# Mutating a minibinder against a Cytophagales polynucleotide kinase

This site on a polynucleotide kinase from Cytophagales poses a mixed chemical problem. It consists mostly of loops, with aromatic side chains among acidic and basic ones, so a binder must cover nonpolar surface without leaving buried charges unpaired.

Target sequence: MKTASYPIIFLDIDGVLCTQNQWKADVIAEDGYSEFNAKCIENLNRLIEQTKAKVILTSSRRINKTVDEFGAILKRRGFHGQIVGKINEKTELDSSSRSEEIVGWLERNGVPDKYVILDDDTRLAQLGESYLPHWVRTIYHRGLDEEALQRALQILND

Starting binder, a helical design of 65 residues: QLPPFLQVVAKFQRRGMNLAEIQQKVEDRIREYEEQPSEELEEEERDAREFLRKLKAYRARLAGQ

Predicted starting complex, target first:
């Protein structure tokens, strides 16, 4: 199994790019999909520009959307990078944890030389010793803010 | 036009969550608010608790039918 030749960002959406109050109806953009936090999108672009990383989508928002469909949603919101896949091709959620899904991807595809996990879910503390250093835990309402960006850059530049 | 409560339920359902999973998610988040209190998040925490209350009532009505 060949490891990726580029750094990988395992990207969640809620609590990373979408920082809206999740207990209320989303504010909807002109294209009919949720508004995202523009500063977080800008920071994702900065991360990718500086590292050449590409994105694997982990978000539950991936369910029933193709890579191309979600890529278009992000592009309309100012994203300039590339989504190269989803964490898996499930058509519905099951009992697997986010940690299990990420570890499963790494087992199937090999551990990339450089990767970062952007996610606000504190249950990722269960990733295990080998993987925990690659997790940037975001704060839900701030998402991929300046602090999280600098931590992600440190990880991808090591 | 769906009422706001049902719009939030539908949002999570479109992401593949059933009602039990939605309830677990909001309960987990409320626990996080309690473990890391923030004045900045008081409105979101209040909204989470109201959503949970409505979700429990909604599920109870469905179970009674």
């Amino acid at each position: 199994m060949k490891t990726a030749s580029y750094p990988i960002i395992f990207l969640d959406i809620d609590g990373v790019l979408c920082t809206q109050n999740q207990w209320k109806a989303d504010v909807i953009a002109e294209d009919g999909y949720s508004e995202f936090n523009a500063k977080c999108i800008e920071n994702l672009n900065r991360l990718i520009e500086q590292t050449k990383a590409k994105v694997i989508l982990t978000s539950s928002r991936r369910i029933n959307k193709t890579v191309d469909e979600f890529g278009a949603i992000l592009k309309r919101r100012g994203f300039h990078g590339q989504i190269v896949g989803k964490i898996n091709e499930k058509t519905e959620l099951d009992s697997s944890s986010r940690s299990e899904e990420i570890v499963g991807w790494l087992e199937r595809n090999g551990v990339p030389d450089k990767y970062v996990i952007l996610d606000d879910d504190t249950r990722l503390a269960q990733l295990g010793e080998s993987y925990l250093p690659h997790w940037v835990r975001t704060i839900y309402h701030r998402g991929l803010d300046e602090e999280a960006l600098q931590r992600a850059l440190q990880i991808l530049n090591d | 036009q769906l009422p706001p409560f049902l719009q939030v339920v539908a949002k999570f359902q479109r992401r593949g969550m059933n009602l039990a999973e939605i309830q677990q998610k909001v309960e987990d988040r409320i626990r996080e608010y309690e473990e890391q209190p923030s004045e900045e998040l008081e409105e979101e925490e209040r909204d989470a608790r109201e959503f949970l209350r409505k979700l429990k009532a909604y599920r109870a009505r469905l179970a009674g039918q």

All structures and binding effects here are computed estimates that only experiments could confirm. Each candidate is compared with its parent, the best design so far, and its mutations are discarded unless it does better.

## Val26Met and Ala48Ile

Binder Val26 (helix 2) and Ala48 (helix 3) both pack against target Trp23. With both enlarged, predicted binding is much weaker. The new residues still touch the ring, but binder Tyr33 loses its hydrogen bond to it and neighboring contacts shift, suggesting crowding by either or both.

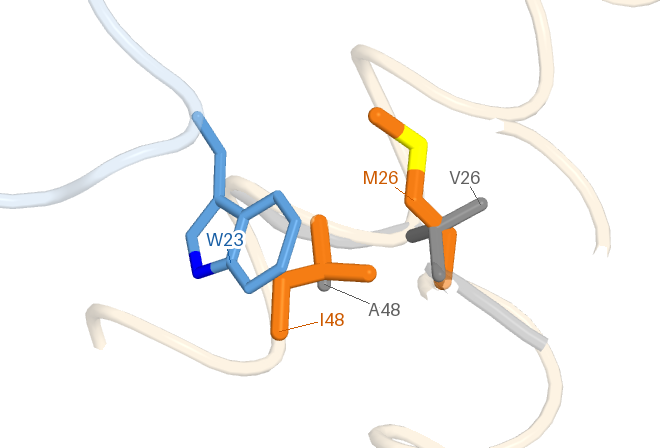
Val26Met and Ala48Ile beside target Trp23, with the parent overlaid on the new pose; old side chains are gray, new ones orange and target residues blue. Dashes in these pictures mark polar contacts in a single prediction; a bond that most other predictions lack is treated as absent in the text.

## Val26Ile and Asp28Glu

In helix 2, Val26 touches target Trp23 and Asp28 forms a salt bridge with target Arg123. Lengthening both leaves predicted binding about the same. Ile26 keeps the packing, while Glu28 has no steady contact, so the bridge appears dispensable.

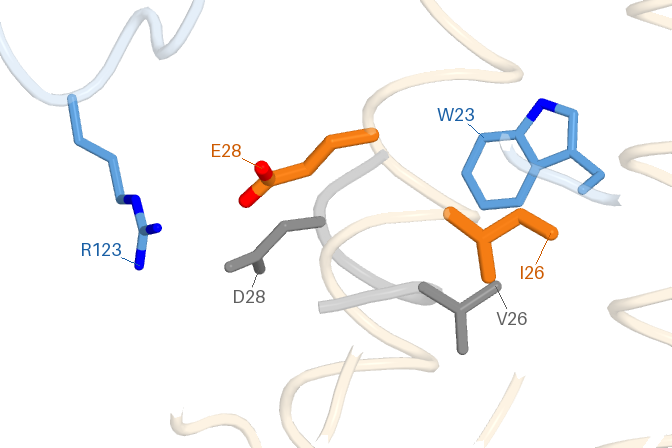
Val26Ile and Asp28Glu with target Trp23 and Arg123.

## Arg15Tyr

Arg15, in helix 1, pairs with target Asp14 and packs against target Ser60 and the like-charged Arg61. The tyrosine candidate matches its parent in silico. Tyr15 keeps the packing and hydrogen-bonds to Arg61; relief of repulsion may offset the lost salt bridge.

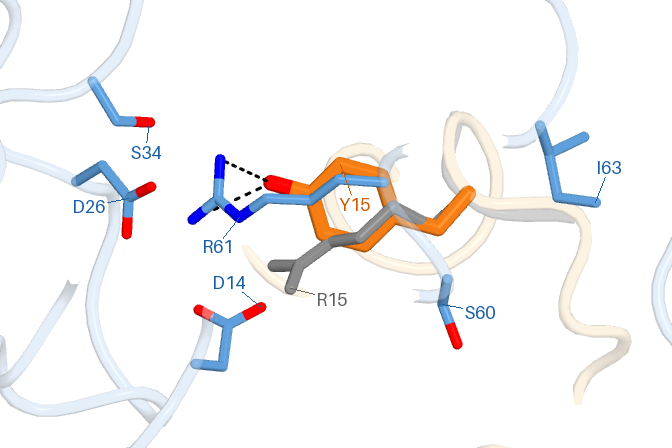
Arg15Tyr near target Asp14, Ser60 and Arg61.

## Lys25Ala and Ala48Gln

Lys25, in helix 2, only grazes target Gln22 and Trp23, while Ala48 rests on Trp23. Predicted binding is essentially unchanged. Ala25 has no lasting contact and Gln48 still packs on the ring, so position 48 can accept some longer side chains.

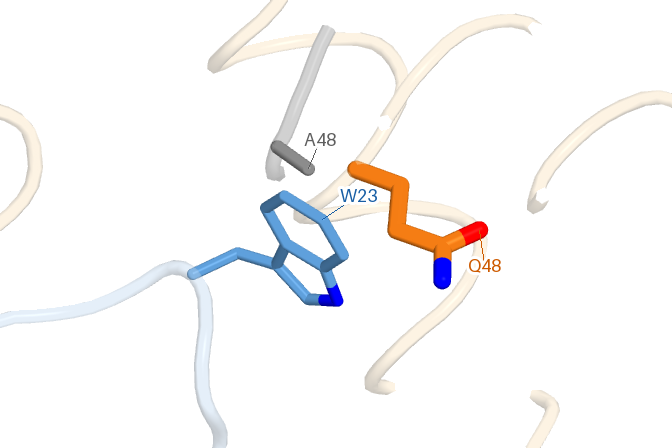
Ala48Gln beside target Trp23.

## Val8Trp

Val8, in helix 1, packs against target Trp23 and Lys24. This candidate underperforms in silico. Trp8 touches target Lys24 and Ala25 but not Trp23, and binder Gln7 loses Ala25. The indole is probably too large for valine's place.

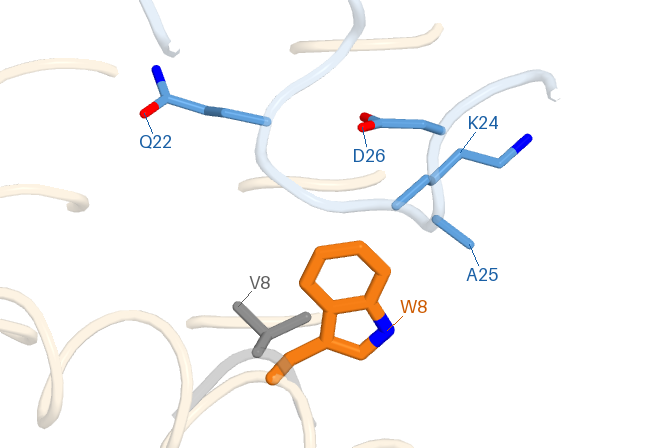
Val8Trp near target Lys24 and Ala25, with the parent overlaid on the new pose.

## Lys25His

Here Lys25, with its marginal contacts to target Gln22 and Trp23, changes alone. Predicted binding is stronger, and the candidate becomes the parent. His25 hydrogen-bonds to Gln22 and packs against Trp23, a dual role that plausibly suits a polar ring better than a flexible lysine. Binder Arg14 also gains a backbone hydrogen bond with target Ser60.

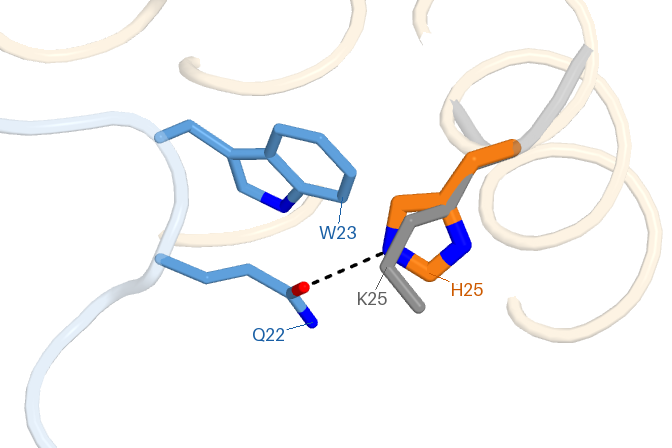
Lys25His beside target Gln22 and Trp23, with the parent overlaid on the new pose.

## Arg15Lys and Glu44Asp

Arg15 now pairs with target Asp14 and hydrogen-bonds to target Tyr140, while Glu44 (helix 3) packs against target Asn21 and Trp23. Shortening both makes little difference in silico. Lys15 merely brushes the target and Asp44 keeps only Asn21, so the lost contacts seem inessential here.

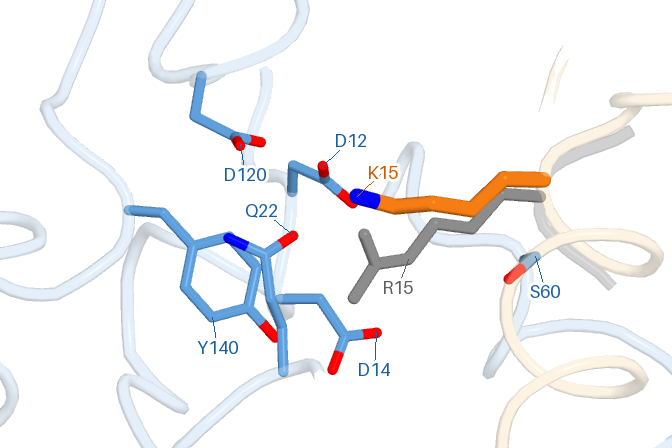
Arg15Lys near target Asp14, Asp120 and Tyr140.

## Arg15Tyr and Phe51Trp

Arg15 engages target Asp14 and Tyr140, and Phe51 (helix 3) lies against target Trp23. Together the mutations give weaker predicted binding. Tyr15 moves to target Ser60 and Arg61, Trp51 stays on Trp23, and binder Lys11, Phe12 and Arg14 lose contacts. Since Arg15Tyr was neutral in the earlier parent, the bulkier Trp51 is the likelier, though unproven, cause.

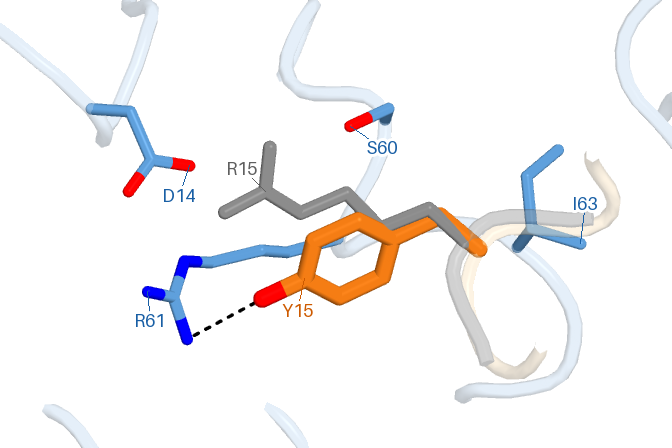
Arg15Tyr near target Asp14, Ser60 and Arg61, with the parent overlaid on the new pose.

## Leu41Gln

Leu41, in the loop before helix 3, packs against target His141. Predicted binding is weaker with glutamine, even though Gln41 keeps the packing and adds a hydrogen bond to His141. That bond may not repay the cost of removing water from an amide.

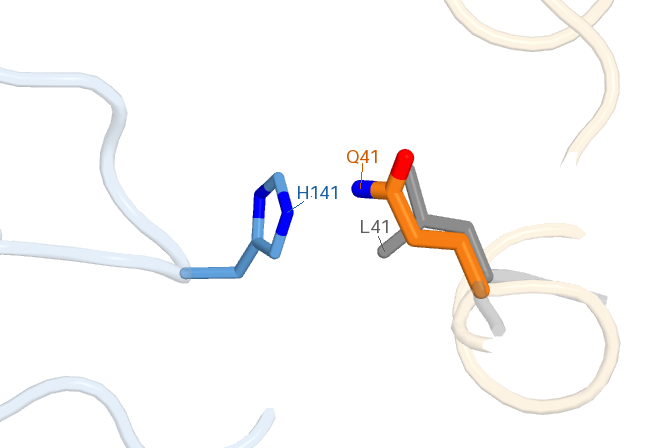
Leu41Gln beside target His141.

## Leu41His and Ala48Arg

Leu41 and Ala48 make nonpolar contacts with target His141 and Trp23, respectively. The candidate underperforms by a wide margin in silico. No reliable pose emerges, so contacts cannot explain the result or separate the mutations.

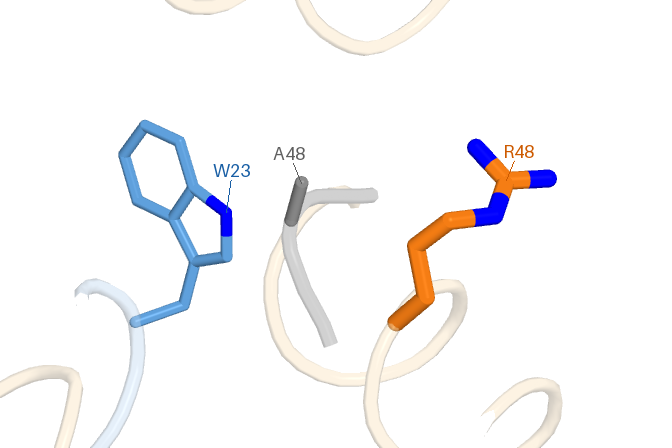
Ala48Arg near target Trp23, with the candidate overlaid on the parent's pose.

## Phe51Asp

Phe51 presents an aromatic ring to target Trp23. With aspartate there, predicted binding is weaker. Asp51 still touches the indole, but a small, charged group is presumably a poor cover for it.

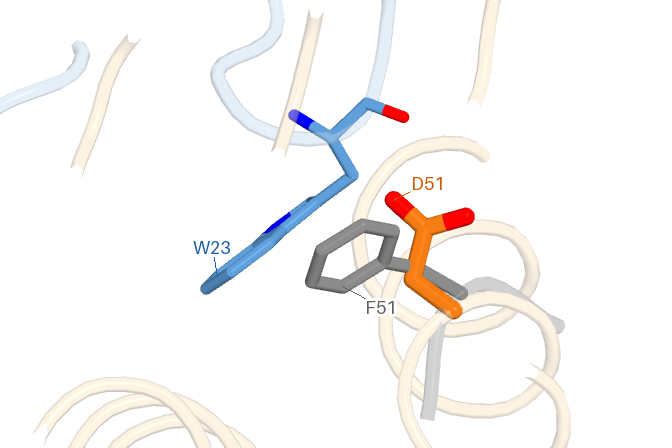
Phe51Asp beside target Trp23.

## Arg14Lys and Arg15Tyr

In helix 1, Arg14 makes a backbone hydrogen bond with target Ser60, and Arg15 engages target Asp14 and Tyr140. The candidate performs much like its parent in silico. Lys14 only skims target Ile63, and Tyr15 again hydrogen-bonds to target Arg61. Gains elsewhere, including a salt bridge from binder Asp28 to target Arg123, may compensate for the losses.

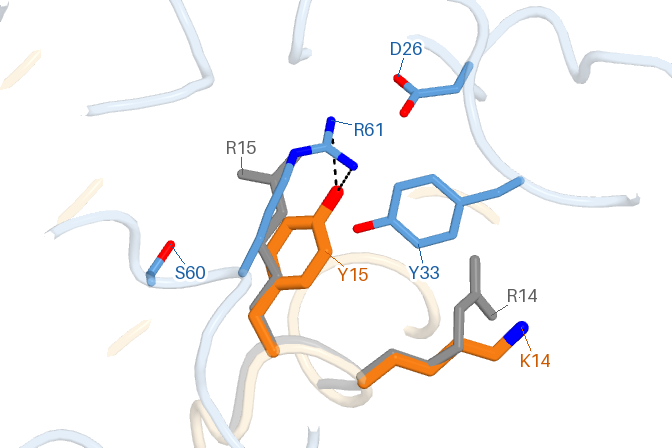
Arg14Lys and Arg15Tyr near target Ser60 and Arg61, with the parent overlaid on the new pose.

## Lys11Arg and Met17Phe

Lys11, in helix 1, hydrogen-bonds to the backbone of target Gln22 and Lys24 and pairs with target Asp26. Met17, in the following loop, hardly reaches target Arg123. This candidate outperforms the parent in silico and replaces it. Arg11 keeps lysine's contacts, Phe17 packs against Arg123, and binder Gly16 gains a backbone hydrogen bond with that arginine. Aromatic rings pack well against arginine, which may explain the gain, but neither mutation is tested alone.

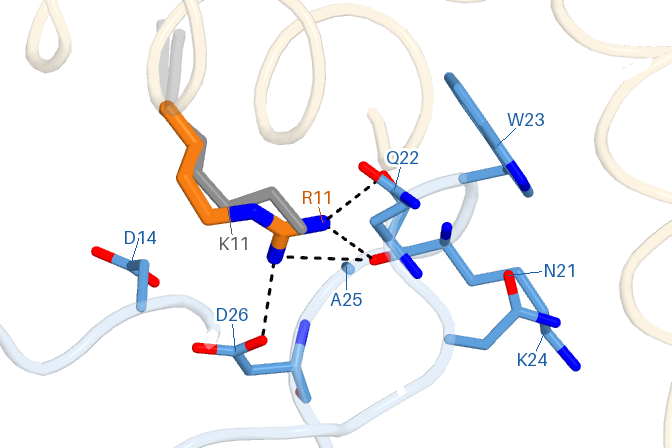
Lys11Arg near target Gln22, Lys24 and Asp26.

## Phe12Trp and Glu21Gln

Phe12 (helix 1) packs against target Trp23, and Glu21 (helix 2) lies at the fringe of target Arg123. Predicted binding holds level. Gln21 has no steady contact, while Trp12 keeps Trp23 and adds packing and a backbone hydrogen bond at target Gln22. Binder His25 loses both partners, so the change looks like an even trade.

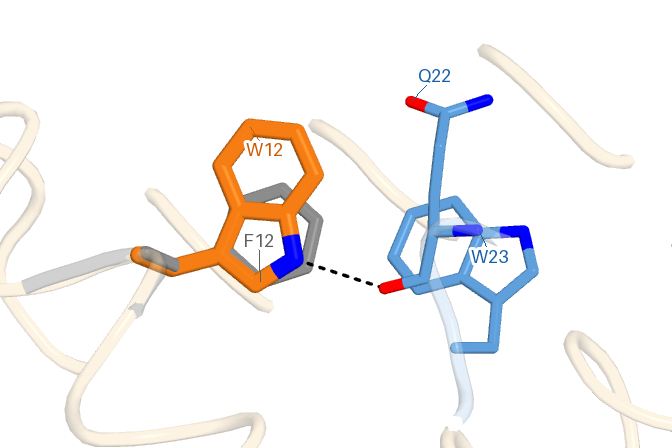
Phe12Trp beside target Gln22 and Trp23.

## Arg15Phe and Asp47Glu

In this parent, Arg15 packs against target Asp14, pairs with Asp120 and makes a backbone hydrogen bond with Arg123. Binder Asp47 (helix 3) hydrogen-bonds to target Asn21 and touches Lys24. The candidate underperforms in silico. Phe15 loses the salt bridge, and Glu47 trades its hydrogen bond for wider packing; either loss could be responsible.

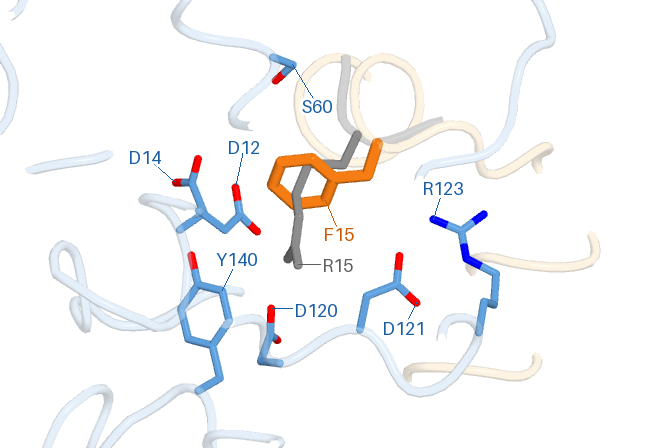
Arg15Phe near target Asp14, Asp120 and Arg123.

## Arg11Lys and Val26Ala

Arg11 holds the target's Gln22 and Lys24 backbone and its Asp26, while binder Val26 touches target Trp23. Predicted binding is about the same. Lys11 keeps these contacts and adds the backbone of target Asn21, and Ala26 still meets Trp23. Either cation seems adequate, which points indirectly to Phe17 as the source of the earlier gain.

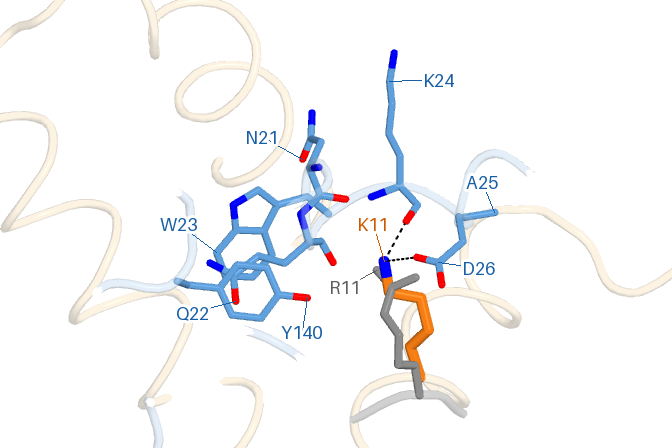
Arg11Lys near target Asn21, Gln22, Lys24 and Asp26.

## Arg14Ile and Arg15Tyr

Arg14 contacts target Ser60 and Leu93, and Arg15 engages target Asp14, Asp120 and Arg123. Replacing both makes predicted binding far weaker. Ile14 keeps only Leu93, Tyr15 packs on and hydrogen-bonds to Asp14, and binder Gly16 loses its bond to Arg123. Arg15 may matter more now that it pairs with Asp120, although isoleucine could also be responsible.

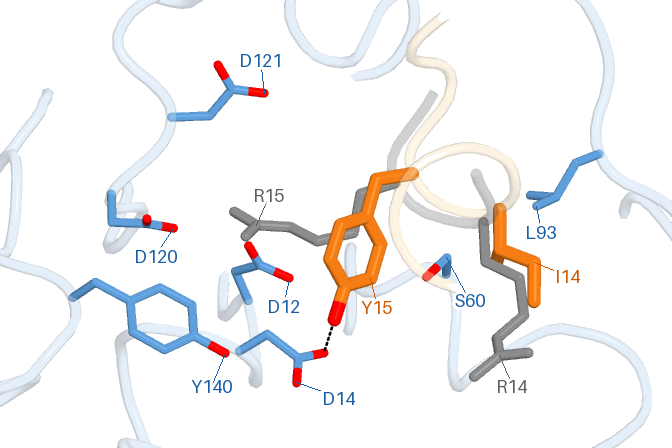
Arg14Ile and Arg15Tyr near target Asp14, Ser60, Leu93 and Asp120.

## Arg14Asn

Arg14 makes a backbone hydrogen bond with target Ser60 and packs against target Leu93. The asparagine candidate is on a par with its parent in silico. Asn14 preserves both contacts, so positive charge appears unnecessary here.

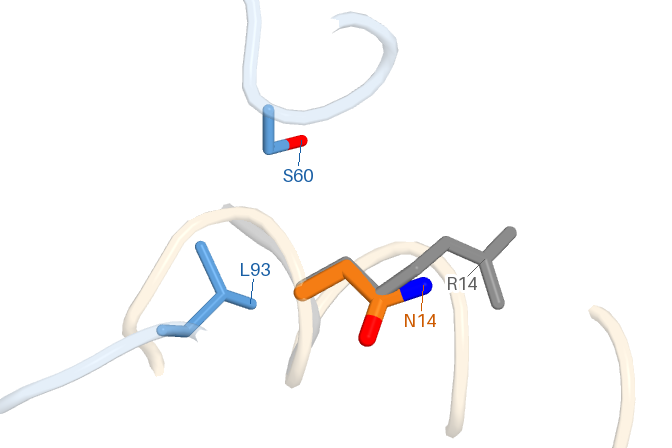
Arg14Asn beside target Ser60 and Leu93.

## Arg29Asp and Asp47Ser

Arg29 (helix 2) packs against target Trp23, while Asp47 hydrogen-bonds to target Asn21 and touches Lys24. Predicted binding is stronger, and both mutations are kept. Asp29 and Ser47 retain the old contacts, and binder Phe12 regains target Gln22. These small contact changes do not clearly explain the gain, and neither mutation can be credited alone.

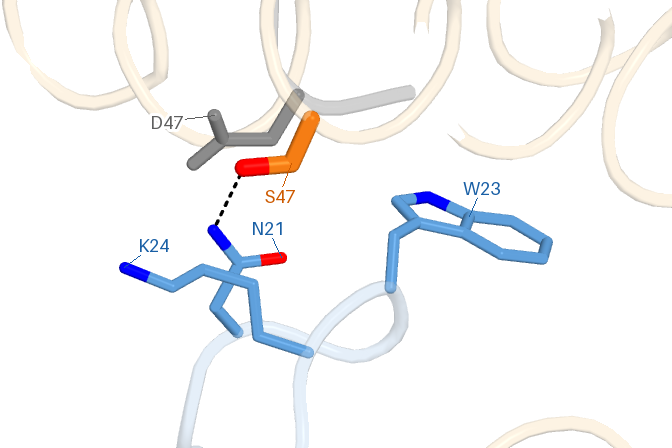
Asp47Ser near target Asn21, Trp23 and Lys24.

## What the target asks of a binder

The best design carries Lys11Arg, Met17Phe, Lys25His, Arg29Asp and Asp47Ser. It far outperforms the starting binder in silico, with a confidently predicted interface.

Its sequence: QLPPFLQVVARFQRRGFNLAEIQQHVEDDIREYEEQPSEELEEEERSAREFLRKLKAYRARLAGQ

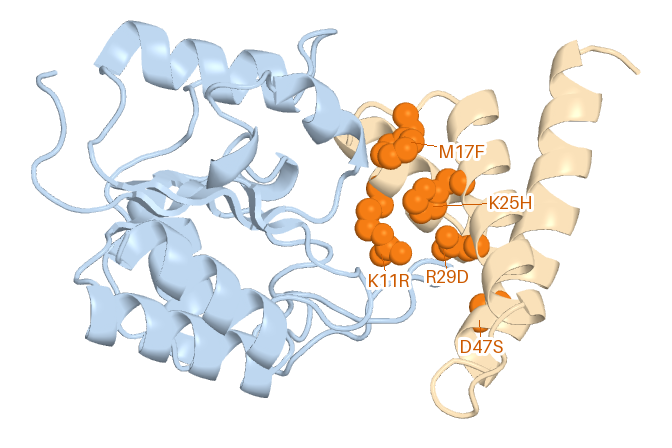
The final complex, with the target in pale blue, the binder in pale orange and side chains that differ from the start as orange spheres.

The predictions favor a close fit around target Trp23, supplied by binder Val8, Phe12, His25, Val26, Asp29, Ala48 and Phe51, with a hydrogen bond from Tyr33. Histidine at 25, which also reaches target Gln22, is the only improvement isolated by a single mutation. Position 26 tolerates alanine or isoleucine, and position 12 tolerates tryptophan.

Around this center, the models favor a cation at binder position 11 for the target loop backbone and Asp26, and a small hydrogen-bonding residue at 47 for target Asn21. Leucine at 41 suits target His141. Phenylalanine at 17 covers target Arg123, and arginine at 15, though replaceable in earlier parents, is the safer choice once it pairs with target Asp120.

The predictions disfavor tryptophan at 8, glutamine at 41 and aspartate at 51. Paired mutations also suggest caution with methionine at 26, isoleucine or arginine at 48, tryptophan at 51, histidine at 41, glutamate at 47 and isoleucine at 14. An added hydrogen bond or a larger side chain does not by itself strengthen predicted binding.